# An antibody Fv against a bacterial glutaredoxin

The surface covered by this antibody Fv was a patch of loops, with an adjoining strand, on a glutaredoxin from Gammaproteobacteria. It presented bulky tryptophans among amide and charged side chains.

Target sequence: MTPDHKMILYTRNWCGFCTLVTRTAATLGATIEERNIWQNRKWRQELIDGRGCATVPVLRRNCADGSSDWMPESGDIVRYLSEHYGKAGPPD

Starting Fv: VH: DVQLQESGPSLVKPSQTLSLTCSVTGDSITSHAWSWIRKFPGNRLEYMGYVYYNGTIYYNPSLKSRISITRDTSKNQYYLDLNSVTTEDTATYYCANEHIGYWGQGTLVTVSA VL: DIVLTQSPATLSVTPGNSVSLSCRASQSVGNDLHWYQQKSHESPRLLIKAASTLESGIPSRFSGSGSGTDFTLSINSVETEDFGMYFCQQSDDALLTFGGGTKLEIK

Folding the sequences together gives this model.
Amino acid sequence: MTPDHKMILYTRNWCGFCTLVTRTAATLGATIEERNIWQNRKWRQELIDGRGCATVPVLRRNCADGSSDWMPESGDIVRYLSEHYGKAGPPD
Amino acid sequence: DVQLQESGPSLVKPSQTLSLTCSVTGDSITSHAWSWIRKFPGNRLEYMGYVYYNGTIYYNPSLKSRISITRDTSKNQYYLDLNSVTTEDTATYYCANEHIGYWGQGTLVTVSA
Amino acid sequence: DIVLTQSPATLSVTPGNSVSLSCRASQSVGNDLHWYQQKSHESPRLLIKAASTLESGIPSRFSGSGSGTDFTLSINSVETEDFGMYFCQQSDDALLTFGGGTKLEIK
């Protein structure tokens, strides 16, 4: 299901994979809310509640049907962002 | 080329507030996380806290009641205030950029009656 | 707090010989361990990040190994400019901590 409203990226300091994702999003013009789990304990708990662990980066996608999806792994997140926010645009 | 420079008094009396400034050139303080670190006599290093690029701050819990880190993005500076100092706060204070390993030259602050 | 224990506290070496410096963490830090060098009257310099990744501009005689709780910094064929303090530092927890350091000195 294609997320359409809000993307949240859980990060921490000293995380090169997190930086890769945030730079990719910025290059593509994708709007992502960054939640650094070292800076806010509520965000760390949100991540644990959703994923079972505090490993970052994780992209949380809020879908139009009210569900949330939790995507770990920087490579997968980068691929997702490139496919949905790439400069080539959708075919029409 | 990123450079960091600490400035402030080298001598502070007990119970006063230690105040330091880090001046950053070659990069914006809104681009990275920026830290205060101190080195005690005897070579023990301690992270005091850091300000993240969006202004969010982490404080070392051991200092939480006494420490304040602030910034002025128009001057590209960030600051350390440490209240109610004792002689145990005597150390060399560094500012540092996280991830890249850039550190200031360090400034010795002596707390003495 | 994650405690990092470095050993030995002092290591005397003749230039040209190889050495290994130890850092042990009180709990697993995965690969989130970094090594710094600090010479007299200088600021720390990052050598190794993420246990084994050599920082740009650092000579290839430096290397890092280990994961979890036991880490090693190795220096092959020590040169005179290598003498000084070496610190490990963990970034697995938001309360970043350093080891107590190893002084590398001329024998």
């Amino acid at each position: 299901m294609t997320p359409d409203h809000k993307m949240i990226l859980y990060t921490r300091n000293w995380c090169g994979f997190c930086t890769l994702v945030t730079r990719t999003a910025a290059t593509l013009g994708a709007t992502i809310e960054e939640r650094n789990i070292w800076q806010n304990r509520k965000w760390r708990q949100e991540l644990i509640d959703g994923r079972g662990c505090a490993t970052v980066p994780v992209l949380r996608r809020n879908c139009a049907d009210g569900s949330s999806d939790w995507m770990p792994e920087s490579g997968d997140i980068v691929r997702y962002l490139s496919e949905h926010y790439g400069k080539a645009g959708p075919p029409d | 080329d990123v450079q960091l420079q600490e400035s402030g008094p080298s001598l502070v009396k007990p119970s006063q507030t230690l105040s330091l400034t880090c001046s950053v050139t070659g990069d914006s303080i809104t681009s990275h996380a920026w830290s205060w670190i101190r080195k005690f006599p005897g070579n023990r290093l301690e992270y005091m806290g850091y300000v993240y690029y969006n202004g969010t701050i982490y404080y070392n819990p051991s200092l939480k009641s006494r420490i304040s880190i602030t910034r002025d993005t128009s001057k590209n500076q960030y600051y350390l205030d440490l209240n109610s100092v004792t002689t145990e706060d005597t150390a060399t204070y560094y500012c540092a950029n996280e991830h890249i390993g850039y550190w200031g030259q360090g400034t010795l602050v002596t707390v003495s009656a | 707090d994650i405690v990092l224990t470095q050993s030995p506290a002092t290591l005397s070496v003749t230039p040209g010989n190889s050495v290994s410096l130890s850092c042990r963490a009180s709990q697993s830090v995965g690969n989130d361990l970094h090594w710094y060098q600090q010479k007299s009257h200088e600021s720390p310099r990052l050598l190794i990040k993420a246990a084994s990744t050599l920082e740009s501009g650092i000579p290839s005689r430096f290397s890092g190994s280990g994961s979890g709780t036991d880490f090693t910094l190795s220096i092959n064929s020590v040169e005179t400019e290598d003498f000084g303090m070496y610190f490990c530092q963990q970034s697995d927890d938001a309360l970043l901590t350093f080891g107590g350091g190893t002084k590398l000195e001329i024998k």

All structures and outcomes described here came from a structural model, so they are plausible predictions that have not been checked by experiment. Numbering runs sequentially along each chain and follows no antibody scheme. Binder residues carry the label VH or VL, and unlabelled residues belong to the target.

In the starting complex, the target's W14 lay between the chains, against VH E98, VH H99, VL H34, VL Q89, VL S91 and VL L96. W38 rested on VL A94 and VL L96, and R12 formed a salt bridge with VL D32. CDR-H2 covered N13, E34, N36 and Q39. Each step altered the best design so far, called the parent, and was judged against it.

## CDR-H2 and the polar side of the patch

Step 1 made the change VH Y53K, and predicted binding improved. The tyrosine had packed against E34, on a target strand, and hydrogen-bonded to it. Lysine formed a salt bridge there instead, and its positive charge probably suited the carboxylate better than a neutral hydroxyl had. Next door, VH Y52 gained hydrogen bonds to the backbone of W38 and Q39. This variant became the parent.

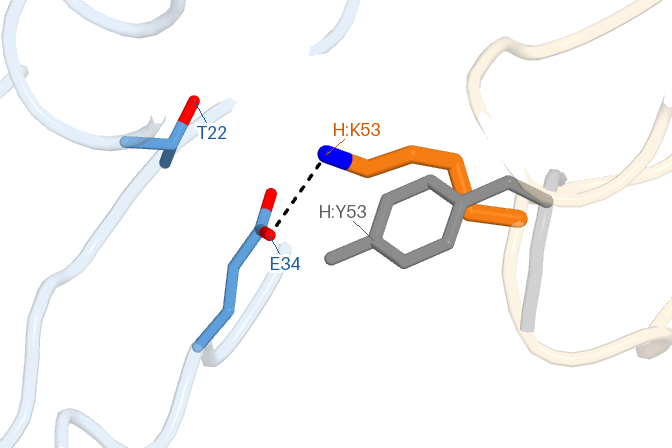
VH Y53K beside T22 and E34, with the old side chain in gray, the new one in orange and target residues in blue. These views use one predicted model apiece and draw its polar contacts as dashes; the description keeps to bonds found in a majority of the models.

In step 2, VH Y52R + VL D32Q greatly reduced predicted binding. In the parent, VH Y52 had spread across N13, N36, W38 and Q39, while VL D32 in CDR-L1 had paired with R12. The variant could not be placed reliably, so its contacts were unknown. Losing either the aromatic ring or the negative charge could have been costly, and the parent was kept.

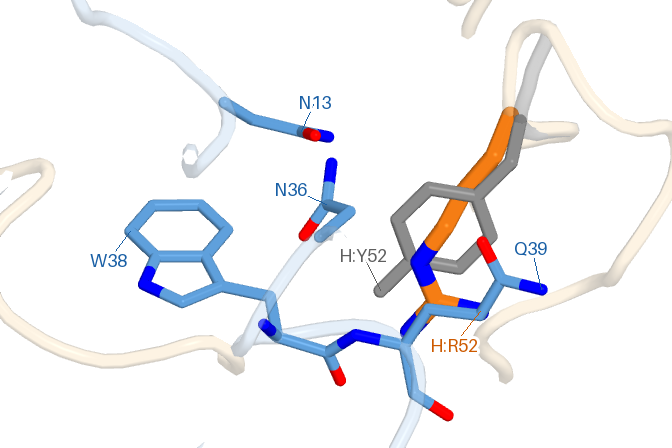
VH Y52R, superimposed on the parent's pose, among the target's N13, N36, W38 and Q39.

Step 3 combined VH Y52Q + VL S91Y, and predicted binding was reduced. VL S91, in CDR-L3, had rested against W14 and hydrogen-bonded to R12 through its own backbone. Again no dependable structure emerged. Glutamine may have been a poor substitute for a broad ring, or tyrosine too large for the space beside W14. Neither change was retained.

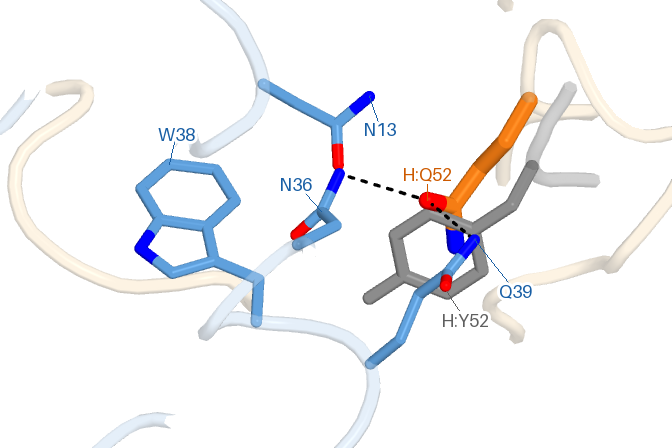
VH Y52Q with the target's N13, N36, W38 and Q39.

## The amide side chains of N13 and Q39

With VH A33S, step 4 improved predicted binding. The alanine, in CDR-H1, had only grazed N13, whereas serine formed a hydrogen bond with it. An asparagine amide can both donate and accept hydrogen bonds, and the hydroxyl apparently gave it a partner while adding little bulk. The serine was carried forward.

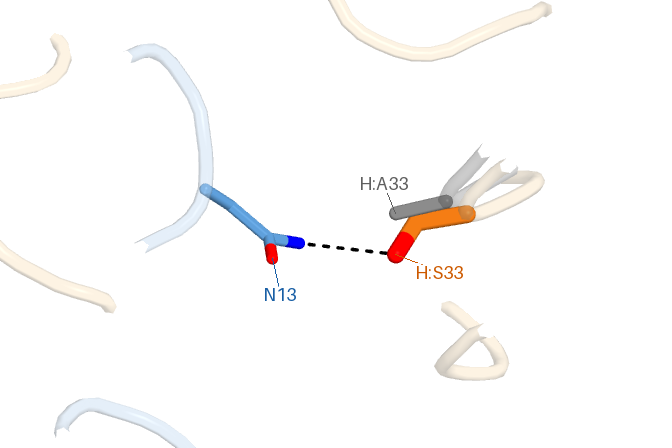
VH A33S next to the target's N13.

Step 5 introduced VH N54S + VH T56N in CDR-H2, which improved predicted binding and gave the next parent. Serine at VH 54 preserved the hydrogen bond that asparagine had made to Q39. At VH 56, asparagine still lay against Q39 but lacked the threonine's hydrogen bond. These contacts did not explain the gain, and neither change could be credited alone.

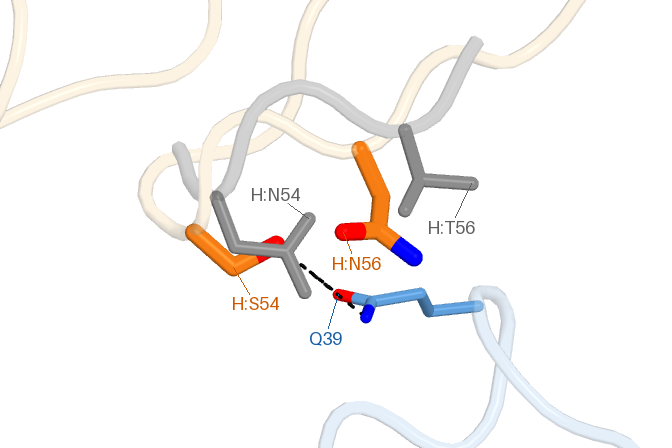
VH N54S + VH T56N around the target's Q39.

## The tryptophans and their loops

The change in step 6 was VL L96I, and it reduced predicted binding. Both isomers touched W14 and W38 from CDR-L3. Elsewhere, VH Y50 gained packing against W38, while the framework residue VL K49 lost the contact it had made with W14 in the parent. Isoleucine branches closer to the backbone, which may have shifted how the tryptophans were seated. Leucine stayed.

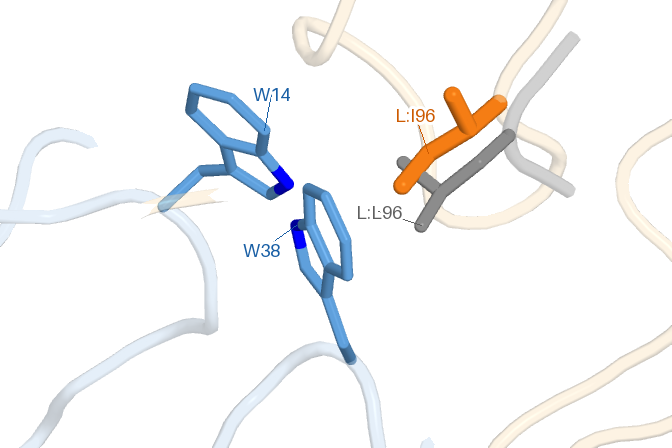
VL L96I with the target's W14 and W38.

Step 7 tried VH S33R + VH S54Y, and predicted binding fell sharply. The serines had hydrogen-bonded to N13 and Q39, respectively, and the variant had no trustworthy placement. Crowding was a plausible cause, since both replacements were much larger than the side chains that had already reached the target. The parent stood.

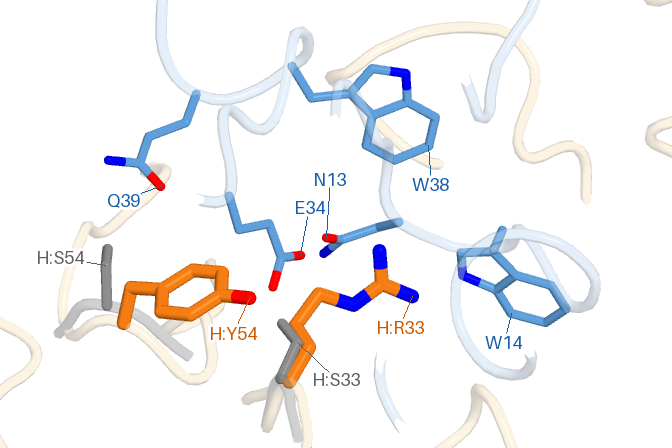
VH S33R + VH S54Y, overlaid on the parent's pose, with the target's N13, W14, E34, W38 and Q39.

In step 8, VH S33G + VH Y52G left predicted binding greatly reduced, and the pair was discarded. The changes removed the hydroxyl that had bonded to N13 and the ring that had spanned N13, N36, W38 and Q39. The resulting complex was too uncertain to interpret, but lost packing and more flexible loops could both have contributed.

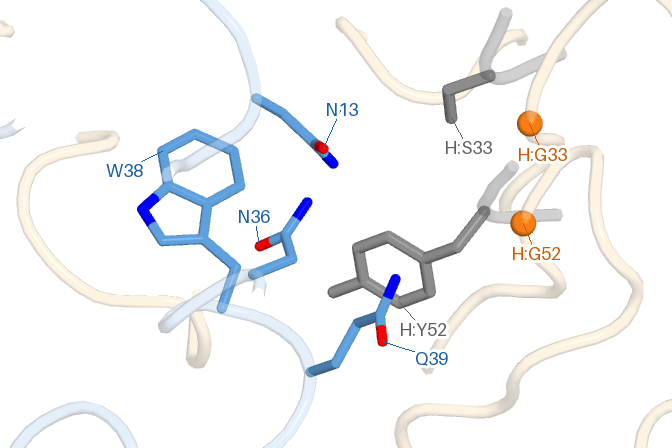
VH S33G + VH Y52G near the target's N13, N36, W38 and Q39.

Step 9, VH E98Y + VL D93S, brought a large reduction in predicted binding. VH E98 in CDR-H3 had lain against W14, whereas VL D93 in CDR-L3 had only brushed W38. That made a bulky ring at VH 98 the more likely cause, although the changes were not separated and the variant's position on the target was unresolved. Both acidic residues were kept.

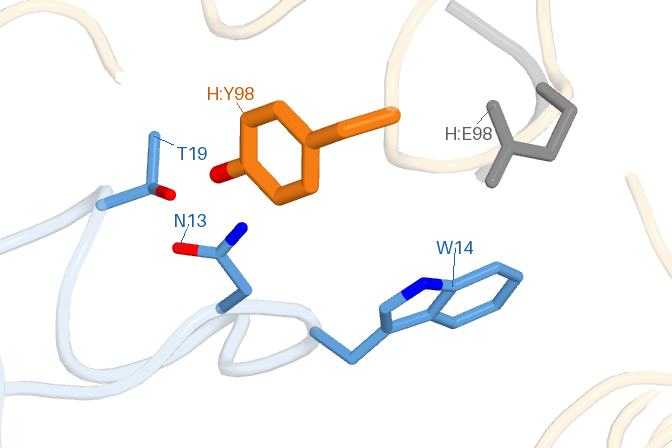
VH E98Y, placed on the parent's pose, with the target's N13, W14 and T19.

## CDR-H1 and CDR-H2 across N13

Step 10 tested VH Y52W alone, and predicted binding was reduced. The tryptophan still packed against W38 and Q39 and made a hydrogen bond to N13. However, it lacked the tyrosine's packing against N13 and N36 and its hydrogen bond to the W38 backbone. The site therefore seemed to depend on tyrosine's particular shape and hydroxyl, which a larger aromatic did not reproduce. Tyrosine remained.

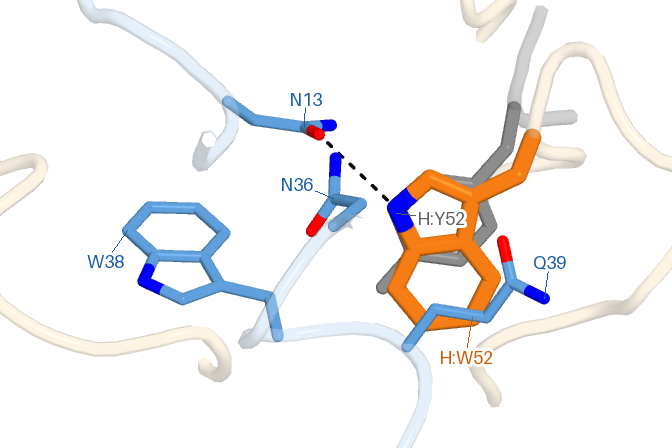
VH Y52W among the target's N13, N36, W38 and Q39.

In step 11, VH S33P + VH N56G improved predicted binding. Proline packed against N13 in place of the serine's hydrogen bond, and glycine kept only a faint contact with Q39, against which the asparagine had rested. Proline might have stiffened CDR-H1, or glycine might have eased the turn of CDR-H2, but the contacts alone did not account for the gain. Both changes passed into the parent.

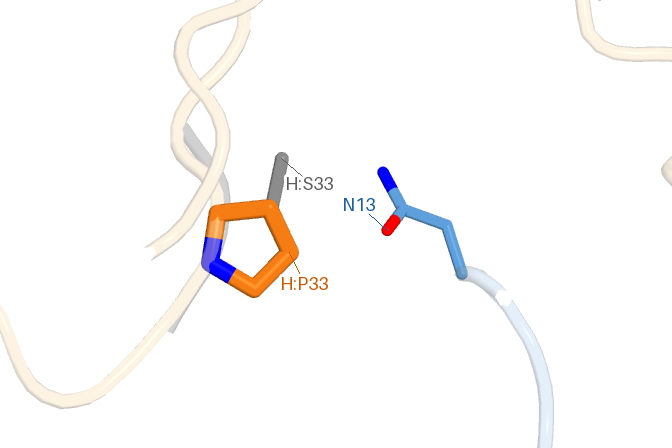
VH S33P beside the target's N13.

## Where VH and VL meet around W14 and W38

Step 12 paired VH Y52V + VL L96G, and predicted binding dropped steeply. Both original side chains had touched W38, with the tyrosine also covering the nearby amides and the leucine reaching W14. No reliable arrangement was found for the variant. Its smaller residues probably left gaps on both chains, and it was set aside.

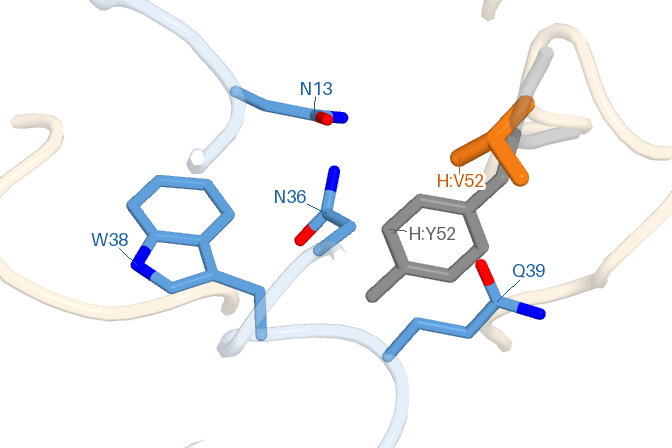
VH Y52V, mapped onto the parent's pose, with the target's N13, N36, W38 and Q39.

After VH E98L + VL L96R in step 13, predicted binding was much reduced. The glutamate had flanked W14 and the leucine had touched both tryptophans, but the new contacts could not be established. Burying arginine's charge in a space that had suited leucine was one likely penalty, and the loss of glutamate may have added another. The parent was retained.

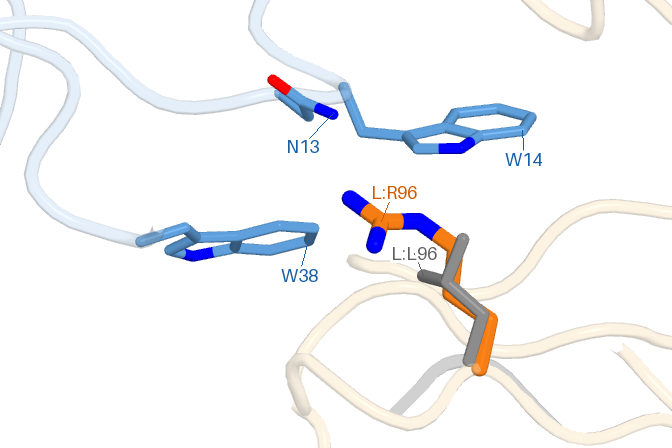
VL L96R, superimposed on the parent's pose, near the target's N13, W14 and W38.

Step 14 made VH Y50R + VL D92N, which strongly reduced predicted binding. VH Y50 in CDR-H2 had only skimmed N13 and W38, and the arginine packed against W38. VL 92 in CDR-L3 lost its marginal contact with W38, and VH P33 no longer packed against N13. The closer contact at VH 50 may have come at the expense of its neighbours' fit. Neither change went forward.

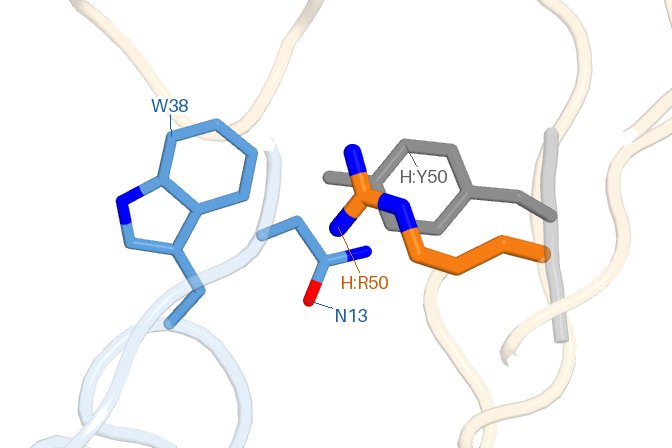
VH Y50R with the target's N13 and W38.

With VH Y50G + VL S91L in step 15, predicted binding was greatly reduced, and the parent stayed. Glycine made no lasting contact with the target, while leucine kept the serine's backbone hydrogen bond to R12 and its packing against W14. VH H99 gained a hydrogen bond to T19, but VL H34, VL K49 and VL Q89 all lost their packing against W14. The added bulk at VL 91 or the gap at VH 50 may have unseated that tryptophan.

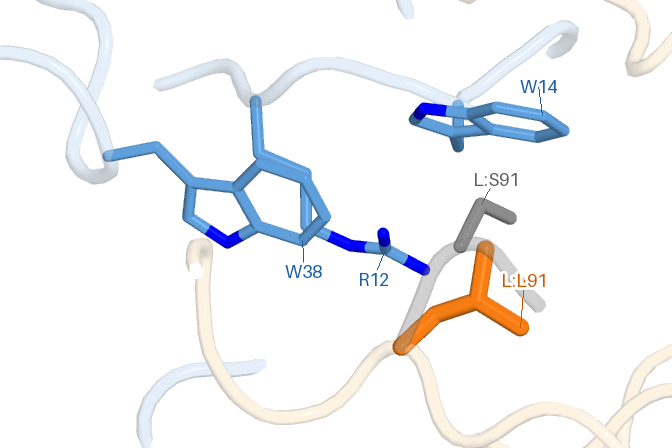
VL S91L beside the target's R12, W14 and W38.

## The interface as a whole

The best design was the one from step 11, and its predicted binding was greatly improved over the start. It carried VH A33P + VH Y53K + VH N54S + VH T56G with VL unaltered, and its interface was modelled with confidence.

Final Fv: VH: DVQLQESGPSLVKPSQTLSLTCSVTGDSITSHPWSWIRKFPGNRLEYMGYVYKSGGIYYNPSLKSRISITRDTSKNQYYLDLNSVTTEDTATYYCANEHIGYWGQGTLVTVSA VL: DIVLTQSPATLSVTPGNSVSLSCRASQSVGNDLHWYQQKSHESPRLLIKAASTLESGIPSRFSGSGSGTDFTLSINSVETEDFGMYFCQQSDDALLTFGGGTKLEIK

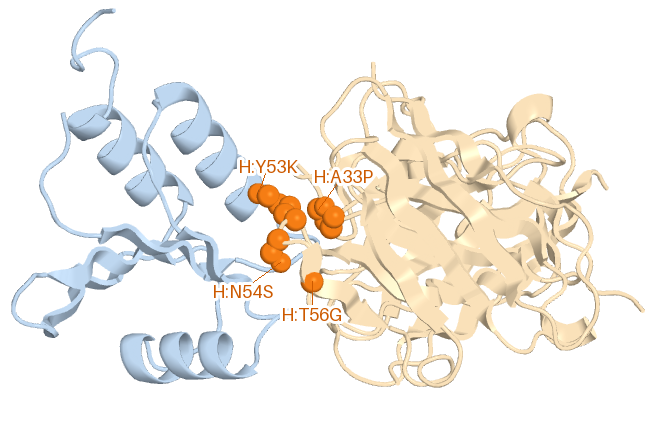
The whole final complex, with the target in pale blue, the binder in pale orange and side chains that differ from the start as orange spheres.

The predictions favored a binder that preserved the fit around the target's tryptophans. W14 was enclosed by VH E98, VH H99, VL H34, VL K49, VL Q89 and the small VL S91. Leucine at VL 96 bridged W14 and W38 and was preferred even to isoleucine, with VL A94 also supporting W38. At VH 52, tyrosine was favored for spanning N13, N36, W38 and Q39 while bonding to the target backbone.

Around this core, the favored design matched charges, with lysine at VH 53 facing E34 and aspartate at VL 32 facing R12. Compact residues suited the amides: serine or proline at VH 33 beside N13, and serine at VH 54 with glycine at VH 56 beside Q39, although the proline and glycine were tested only together.

The predictions disfavored replacing VH Y52 or VL L96. On the less direct evidence of paired changes, they also argued against bulky side chains at VH 33, VH 54 and VL 91, and against exchanging VH E98 or VH Y50, even though the latter made little contact with the target.